# Nanobody swaps against a VOC domain-containing protein

Target, a bacterial VOC domain-containing protein: MMLNNVRIEARIPTQDLARARRWYAEKLGLEAVEERENGLRYEGASGVFCLYASAGASDGSFTQVAFYVDDLESTVAVLRSRGVVFEEYEGMRGGIMEIRGNYPSKGSGERAAWFRDSEGNLIGLGEVVP

Starting nanobody (numbered sequentially, not by an antibody scheme): EVKLVESGGGLVQPGGSLRLSCAASGRISSNRSDGWYRQTPGKQRDLVAGINPRGITKYGDSVKGRFTISRDNTKNTVYLQMNSLKPEDTAVYYCAALMIYGISRPPRPYWGQGTQVTVSS

The predicted pose of the binder on its target:
Amino acid sequence: MMLNNVRIEARIPTQDLARARRWYAEKLGLEAVEERENGLRYEGASGVFCLYASAGASDGSFTQVAFYVDDLESTVAVLRSRGVVFEEYEGMRGGIMEIRGNYPSKGSGERAAWFRDSEGNLIGLGEVVP
Amino acid sequence: EVKLVESGGGLVQPGGSLRLSCAASGRISSNRSDGWYRQTPGKQRDLVAGINPRGITKYGDSVKGRFTISRDNTKNTVYLQMNSLKPEDTAVYYCAALMIYGISRPPRPYWGQGTQVTVSS
């Protein structure tokens, strides 16, 4: 049995773990469920990620992780009210890009928005379009 | 990476026609917006024509009715048919493409190097 039947957990680099912990709590409403030396573990409905103290940083040219939500417009509005600054690209409406096509099991497309966390990681925020 | 190469520019008399082509190579997305822009010395690039992923077009006011943008997805090529050319259309014309790959990669614009169009008698 290869890696298709094991737990997968994402790692997200930070340069200042305490700053990142505060940012994720204040902006995204996320609290770590565990702490260990140089790491914070977070759990969502179906996924796990860890923030970790890292010597290196993302240049933000790619999406580090994506959060999928049921109502993208409402979520964008709430995050903006908390001070999250969304990336702007040509063709967006209200900070949201509509994208045709998706995985066959996920419907006809997706809608997406992007922002950077306190550490410069690019974060995707998405909604599946059935 | 995506590379855009313009062709079809040149010298033409007023009232004449030219057809610009923009061939795209590399990692092309079917969710792409394409456009033609033009620039005269000392000025910013102005939108001439655009075509979105669904094929909906838009035009700058000064070219409506005279210019037509089209796209051939099998050749990854975008065209600008320029009719009834005027001296005021003299400029360097650039093609641009916004590639939209999905949530994993933010949208990214690409530009060609430009092709000169000169309309004079």

All structures and outcomes here are computed predictions, untested at the bench.

## Round 1

The binder variant N31→Y, P53→M, R105→K is predicted to be strongly affinity-lowering. In the parent sequence, here the starting design, N31 (CDR1) and P53 (CDR2) hydrogen-bond to target R100, while R105 (CDR3) only grazes the target. The variant has no reliable pose, so crowding near target R100 is only a guess.

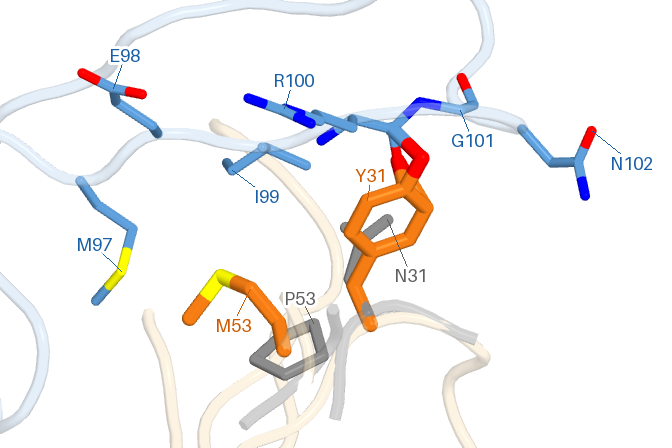
N31→Y and P53→M near target I99 and R100, with old side chains gray, new ones orange and target residues blue. Only one of the repeated predictions is pictured each time, with dashes for its possible hydrogen bonds; the description keeps to bonds found in a majority of the models.

## Round 2

With P53→E, G102→E and I103→L in place, the target is predicted to be engaged less well than by the parent sequence. The parent's CDR3 residue I103 nestles among target A66, Y68, E110, A112, W114, G124 and L125. The new contacts are uncertain, but leucine's different branching may fit this pocket poorly.

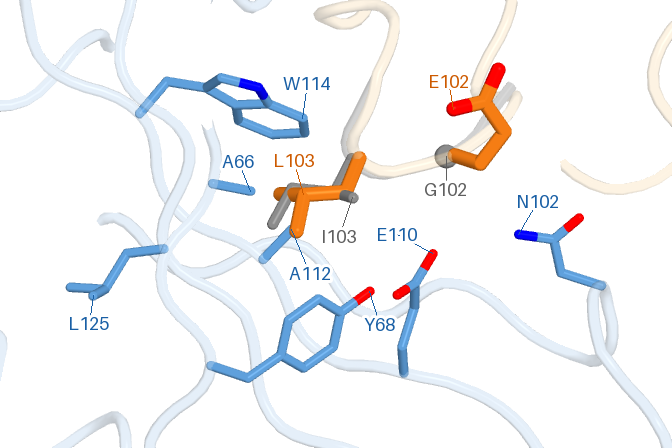
I103→L and G102→E near target Y68, E110 and W114.

## Round 3

Compared with the parent sequence, N31→M with I103→T produces much looser computed binding. The variant cannot be placed with confidence. Threonine is smaller and more polar than isoleucine and may underfill the largely hydrophobic pocket, though the CDR1 swap could also contribute.

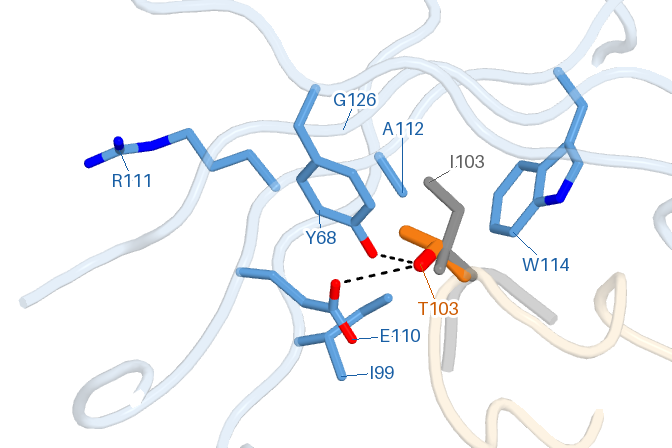
I103→T among target Y68, A112 and W114.

## Round 4

Today's swaps are N31→Y and G102→M. Predicted call: greatly reduces binding. Binder G102 only brushes target I99, E110 and W114, but glycine may allow a backbone turn that seats its neighbour I103. No dependable pose emerges to check this.

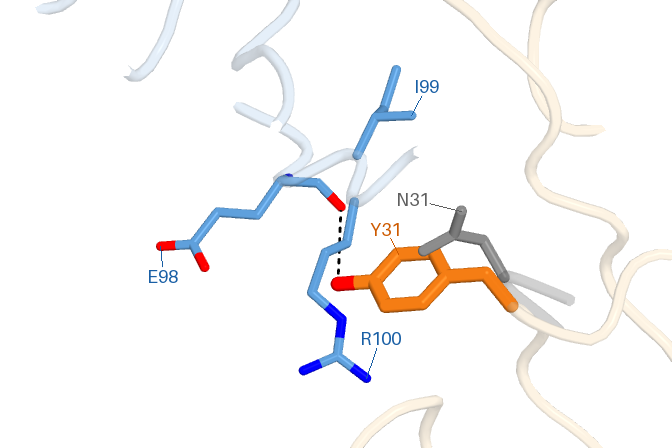
N31→Y beside target E98, I99 and R100.

## Round 5

Variant G102→K, P106→V is modelled as sharply affinity-lowering. In the parent sequence, P106 in CDR3 rests against target Y89 and L122. The new placement is unresolved; losing both a flexible glycine and a rigid proline plausibly reshapes the loop.

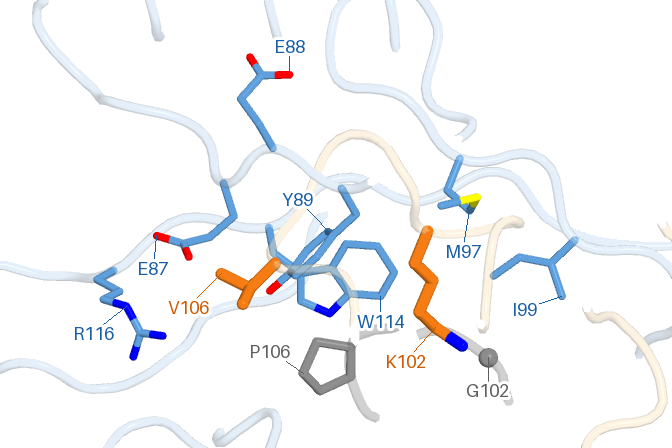
P106→V and G102→K, laid onto the parent's pose, near target Y89, I99 and W114.

## Round 6

With N31→W and P107→I in place, predicted engagement falls far below that of the parent sequence. Binder P107 lies against target Y89, M97 and W114, a nonpolar, aromatic patch suited to a proline ring. Either larger side chain could disturb the fit, but the variant gives no trustworthy contacts.

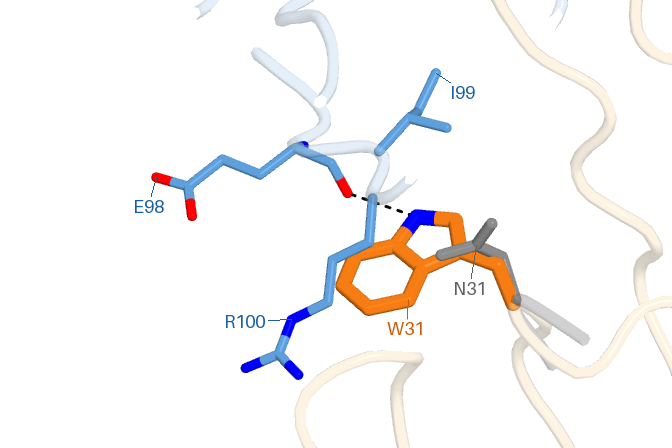
N31→W beside target E98, I99 and R100.

## Round 7

N31→P with S104→D produces looser predicted binding than the parent sequence. Binder S104, in CDR3, hydrogen-bonds to target T63 through its backbone, which aspartate could also do. Proline may cost binder position 31 its hydrogen bond to target R100, although the pose is too uncertain to tell.

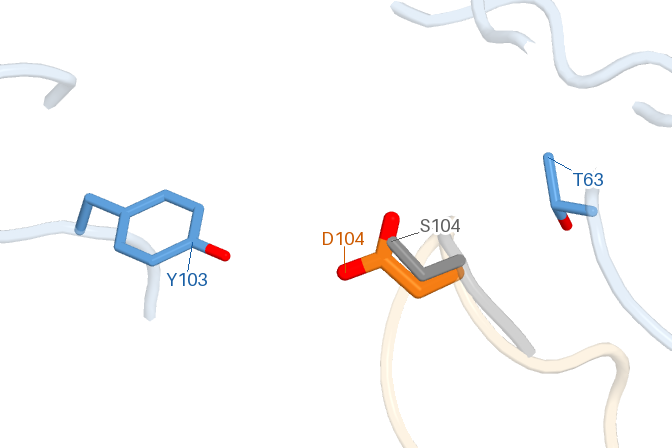
S104→D near target T63 and Y103.

## Round 8

Next come S104→Q and P107→F. Predicted call: greatly reduces binding. No convincing pose is found. Phenylalanine may be too bulky for the spot proline occupies against target Y89, M97 and W114, but its effect cannot be separated from the glutamine's.

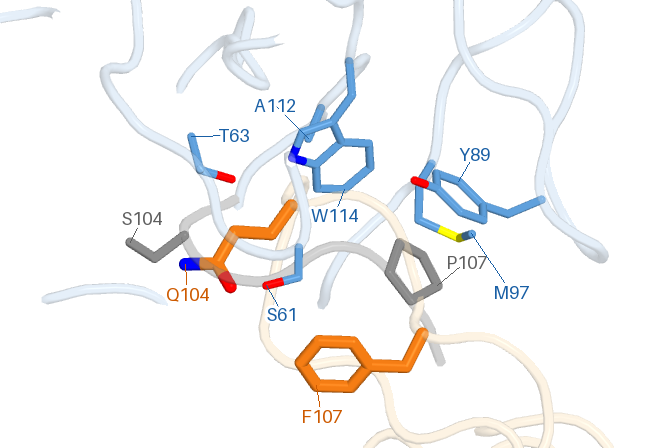
P107→F and S104→Q, laid onto the parent's pose, near target T63, Y89 and W114.

## Round 9

Variant S104→D, P109→R is predicted to be affinity-enhancing. Binder P109, in CDR3, has no lasting target contact, whereas the long, positive arginine forms a salt bridge with target E90. Binder D104 keeps the backbone hydrogen bonds to target T63. Packing is lost between binder I100 and target I99, and between binder I103 and target W114. The new charge pair is a plausible source of the gain, though neither swap is tested alone. Both enter the parent sequence.

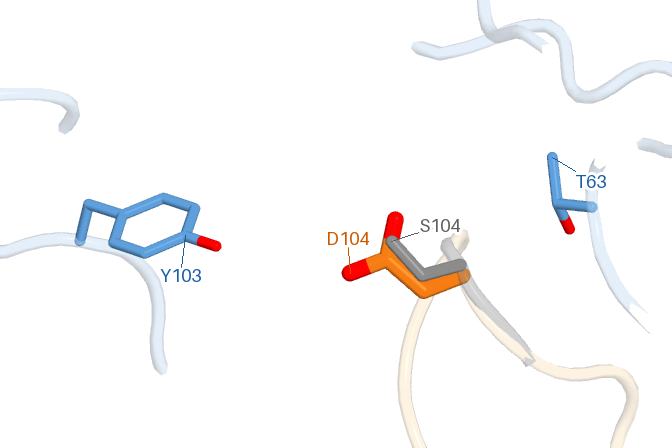
S104→D alongside target T63 and Y103.

## Round 10

With N31→P and L98→K in place, modelled engagement is far worse than with the new parent sequence. Binder L98, in CDR3, leans on target E90. Lysine might seem a natural partner for that acid, but binder R109 already pairs with it. Without a settled pose, the loss could reflect either swap.

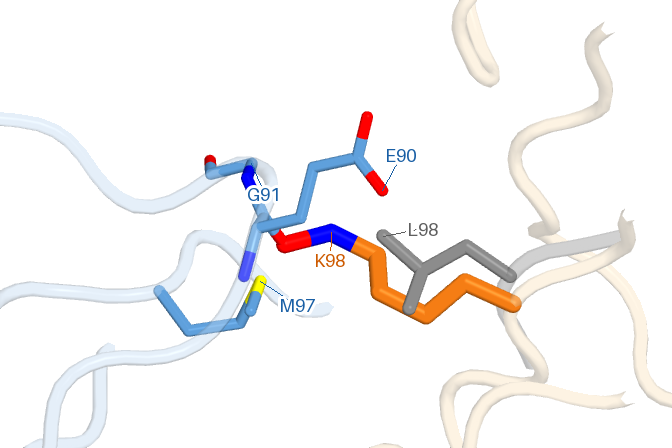
L98→K near target E90, G91 and M97.

## Round 11

Against the parent sequence, L98→R, P107→M and R109→Y produce much looser predicted binding. Tyrosine cannot keep the salt bridge to target E90, and methionine lacks the ring that fits against target Y89 and W114. Whether binder R98 reaches the acid is unknown, as the variant's placement is unreliable.

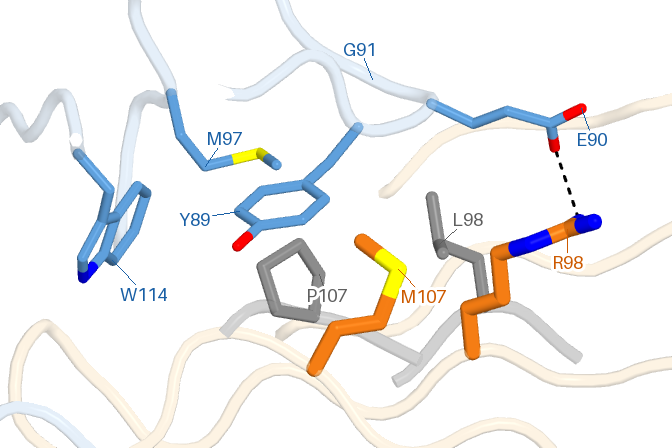
P107→M and L98→R near target Y89, E90 and W114.

## Round 12

Today it is N31→D, G102→W and I103→V. Predicted call: greatly reduces binding. Valine shortens the side chain in the target's Y68 pocket, while tryptophan adds great bulk next door. Either might unseat CDR3, but there is no credible pose to inspect.

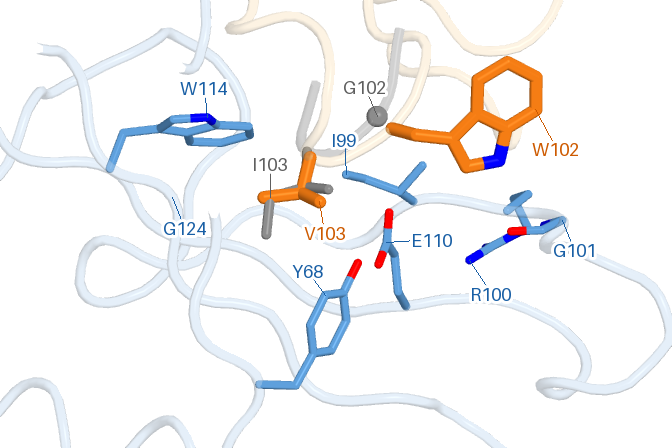
I103→V and G102→W near target Y68, I99 and W114.

## Round 13

Variant S29→T, N31→D, R108→Q is computed to be affinity-enhancing. Binder D31, similar in shape to asparagine, still lies against target R100 and hydrogen-bonds to its backbone. Binder positions 29 (CDR1) and 108 (CDR3) make no persistent contact before or after, while binder R109 gains packing against target E90. A negative charge near target R100 may help, though no swap is isolated. All three carry forward, which suggests that round 12's loss comes from its CDR3 swaps.

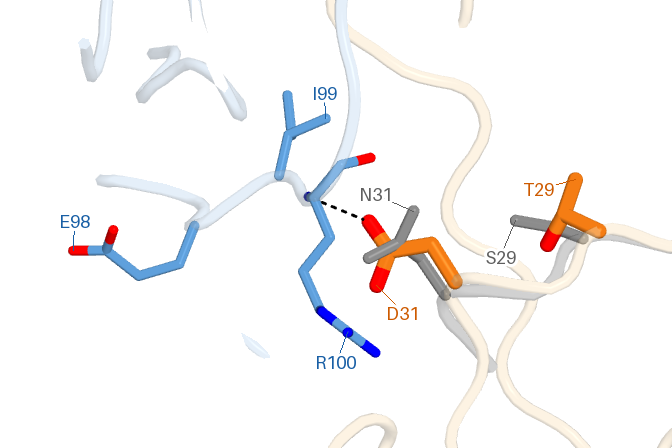
N31→D and S29→T with target E98, I99 and R100.

## Round 14

With N52→D and T57→I in place, the target is predicted to be engaged better than by the parent sequence. Neither CDR2 position touches the target steadily, before or after, so the contacts do not explain the gain. Both swaps join the parent sequence.

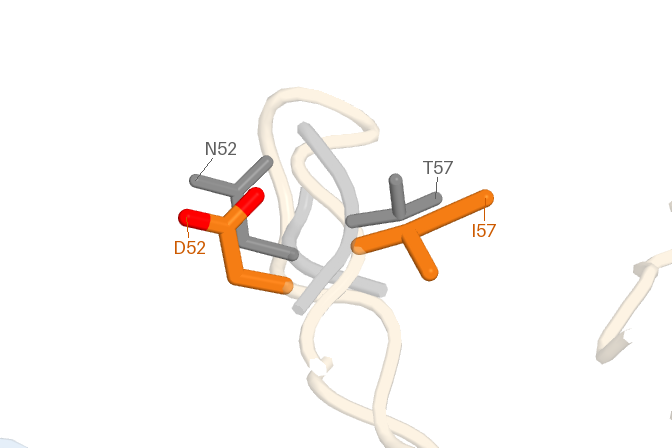
N52→D and T57→I, with no target residue close enough to draw.

## Round 15

I103→Q with R105→S produces much looser modelled binding than the parent sequence. Binder Q103 stays in the pocket and hydrogen-bonds to target W114 and the backbone of target L125. However, it loses packing against target Y68, E110 and A112, and its own backbone bond to target W114. Binder position 105 stays peripheral, and binder I100 regains contact with target I99. New polar bonds seem a poor trade for isoleucine's snug fit.

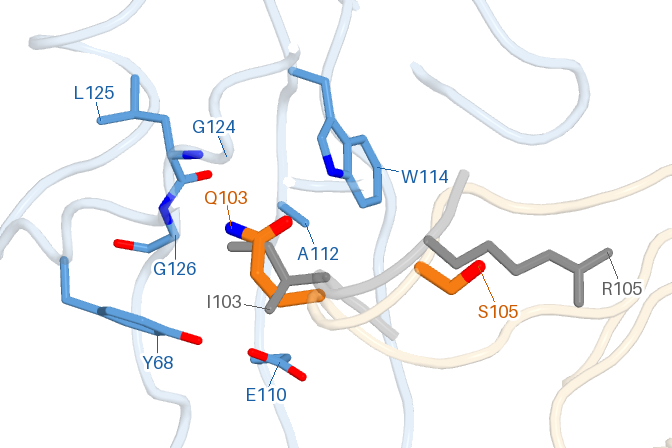
I103→Q and R105→S with target Y68, E110, W114 and L125.

## Round 16

This round tries D31→P, P53→A and R109→D. Predicted call: greatly reduces binding. Binder P31 still touches target R100 but loses the hydrogen bond, and binder A53 has no stable contact. Binder D109, now matching target E90 in charge, loses the salt bridge. Binder R54 also comes close to the like-charged target R93. Weakening two anchoring sites together probably explains the large drop.

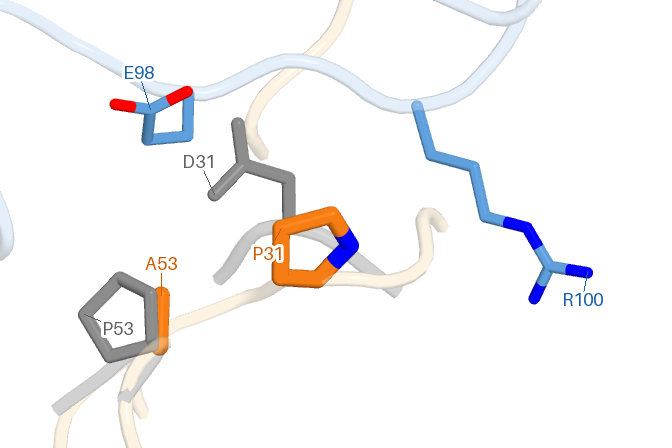
D31→P and P53→A near target E98 and R100, with the old binder laid onto the new pose.

## Round 17

Variant R105→H, P106→I is predicted to be affinity-lowering. Binder H105 now hydrogen-bonds to the backbone of target S61 and sits against target S61 and F62. Binder I106 keeps target Y89 and L122, adding packing and a backbone bond with target S61. These added contacts leave the loss unexplained; proline's rigidity may matter more.

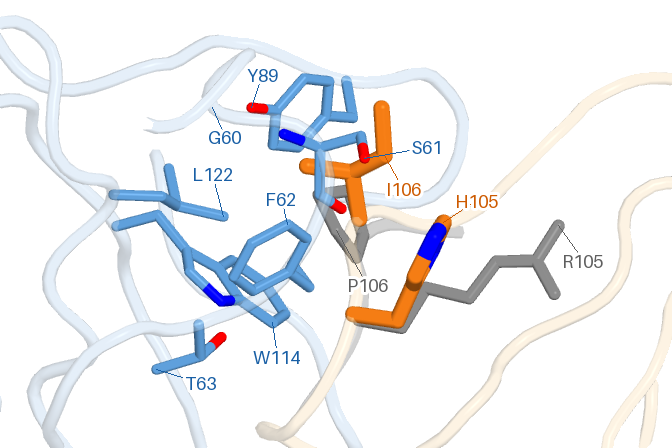
P106→I and R105→H near target S61, F62, Y89 and L122.

## Round 18

With P53→Q and R105→A in place, computed engagement is worse than with the parent sequence. Binder Q53 keeps its backbone bond to target R100, binder D31 gains a salt bridge to that arginine, and binder I100 again meets target I99. Binder R54, however, approaches target R93, as in round 16. Proline at binder position 53 may hold CDR2 clear of this repulsion, though R105→A could also contribute.

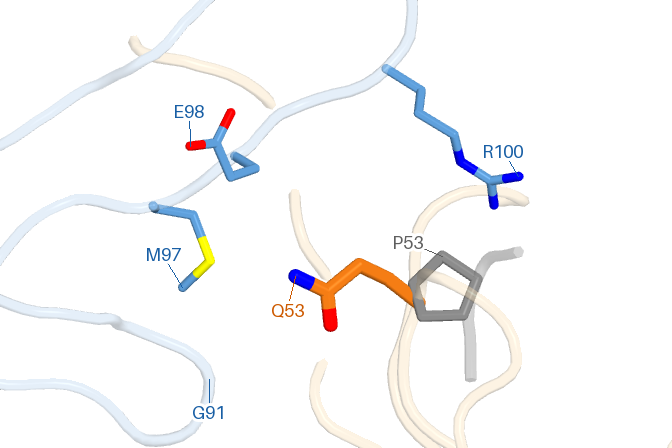
P53→Q near target M97, E98 and R100.

## What the target wants

The best design, from round 14, is: EVKLVESGGGLVQPGGSLRLSCAASGRITSDRSDGWYRQTPGKQRDLVAGIDPRGIIKYGDSVKGRFTISRDNTKNTVYLQMNSLKPEDTAVYYCAALMIYGIDRPPQRYWGQGTQVTVSS

It carries S29→T, N31→D, N52→D, T57→I, S104→D, R108→Q and P109→R. It is predicted to bind far better than the starting nanobody, with moderate confidence in the modelled interface.

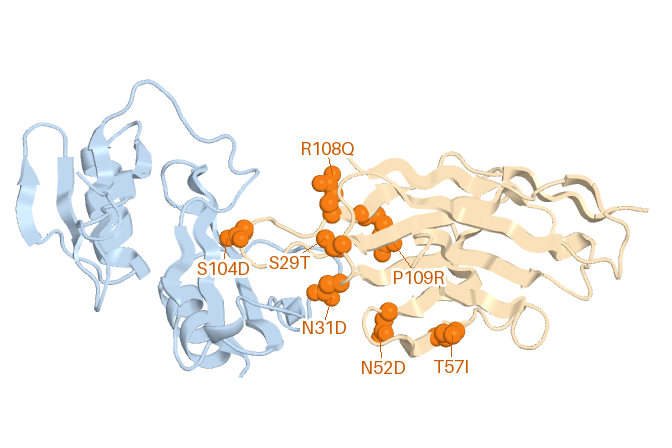
The final complex, with the target pale blue, the binder pale orange and side chains that differ from the start as orange spheres.

Every round combines swaps, so preferences at single positions are inferences. The predictions favor an interface carried mainly by CDR3. Binder I103 fills the pocket around target Y68, A112 and W114, with glycine just before it, and the backbone of binder D104 bonds to target T63. Binder P106 and P107 cover target Y89 and its nonpolar neighbours, while binder L98 and I100 rest on target E90 and M97.

Around this core, the predictions favor arginine at binder position 109 to pair with target E90, and aspartate at 31 with proline at 53 to hold target R100. They disfavor designs with bulky residues or proline at binder position 31, large side chains at 102, polar or differently shaped ones at 103, or replacements for the prolines at 53, 106 and 107, even where the replacement adds contacts.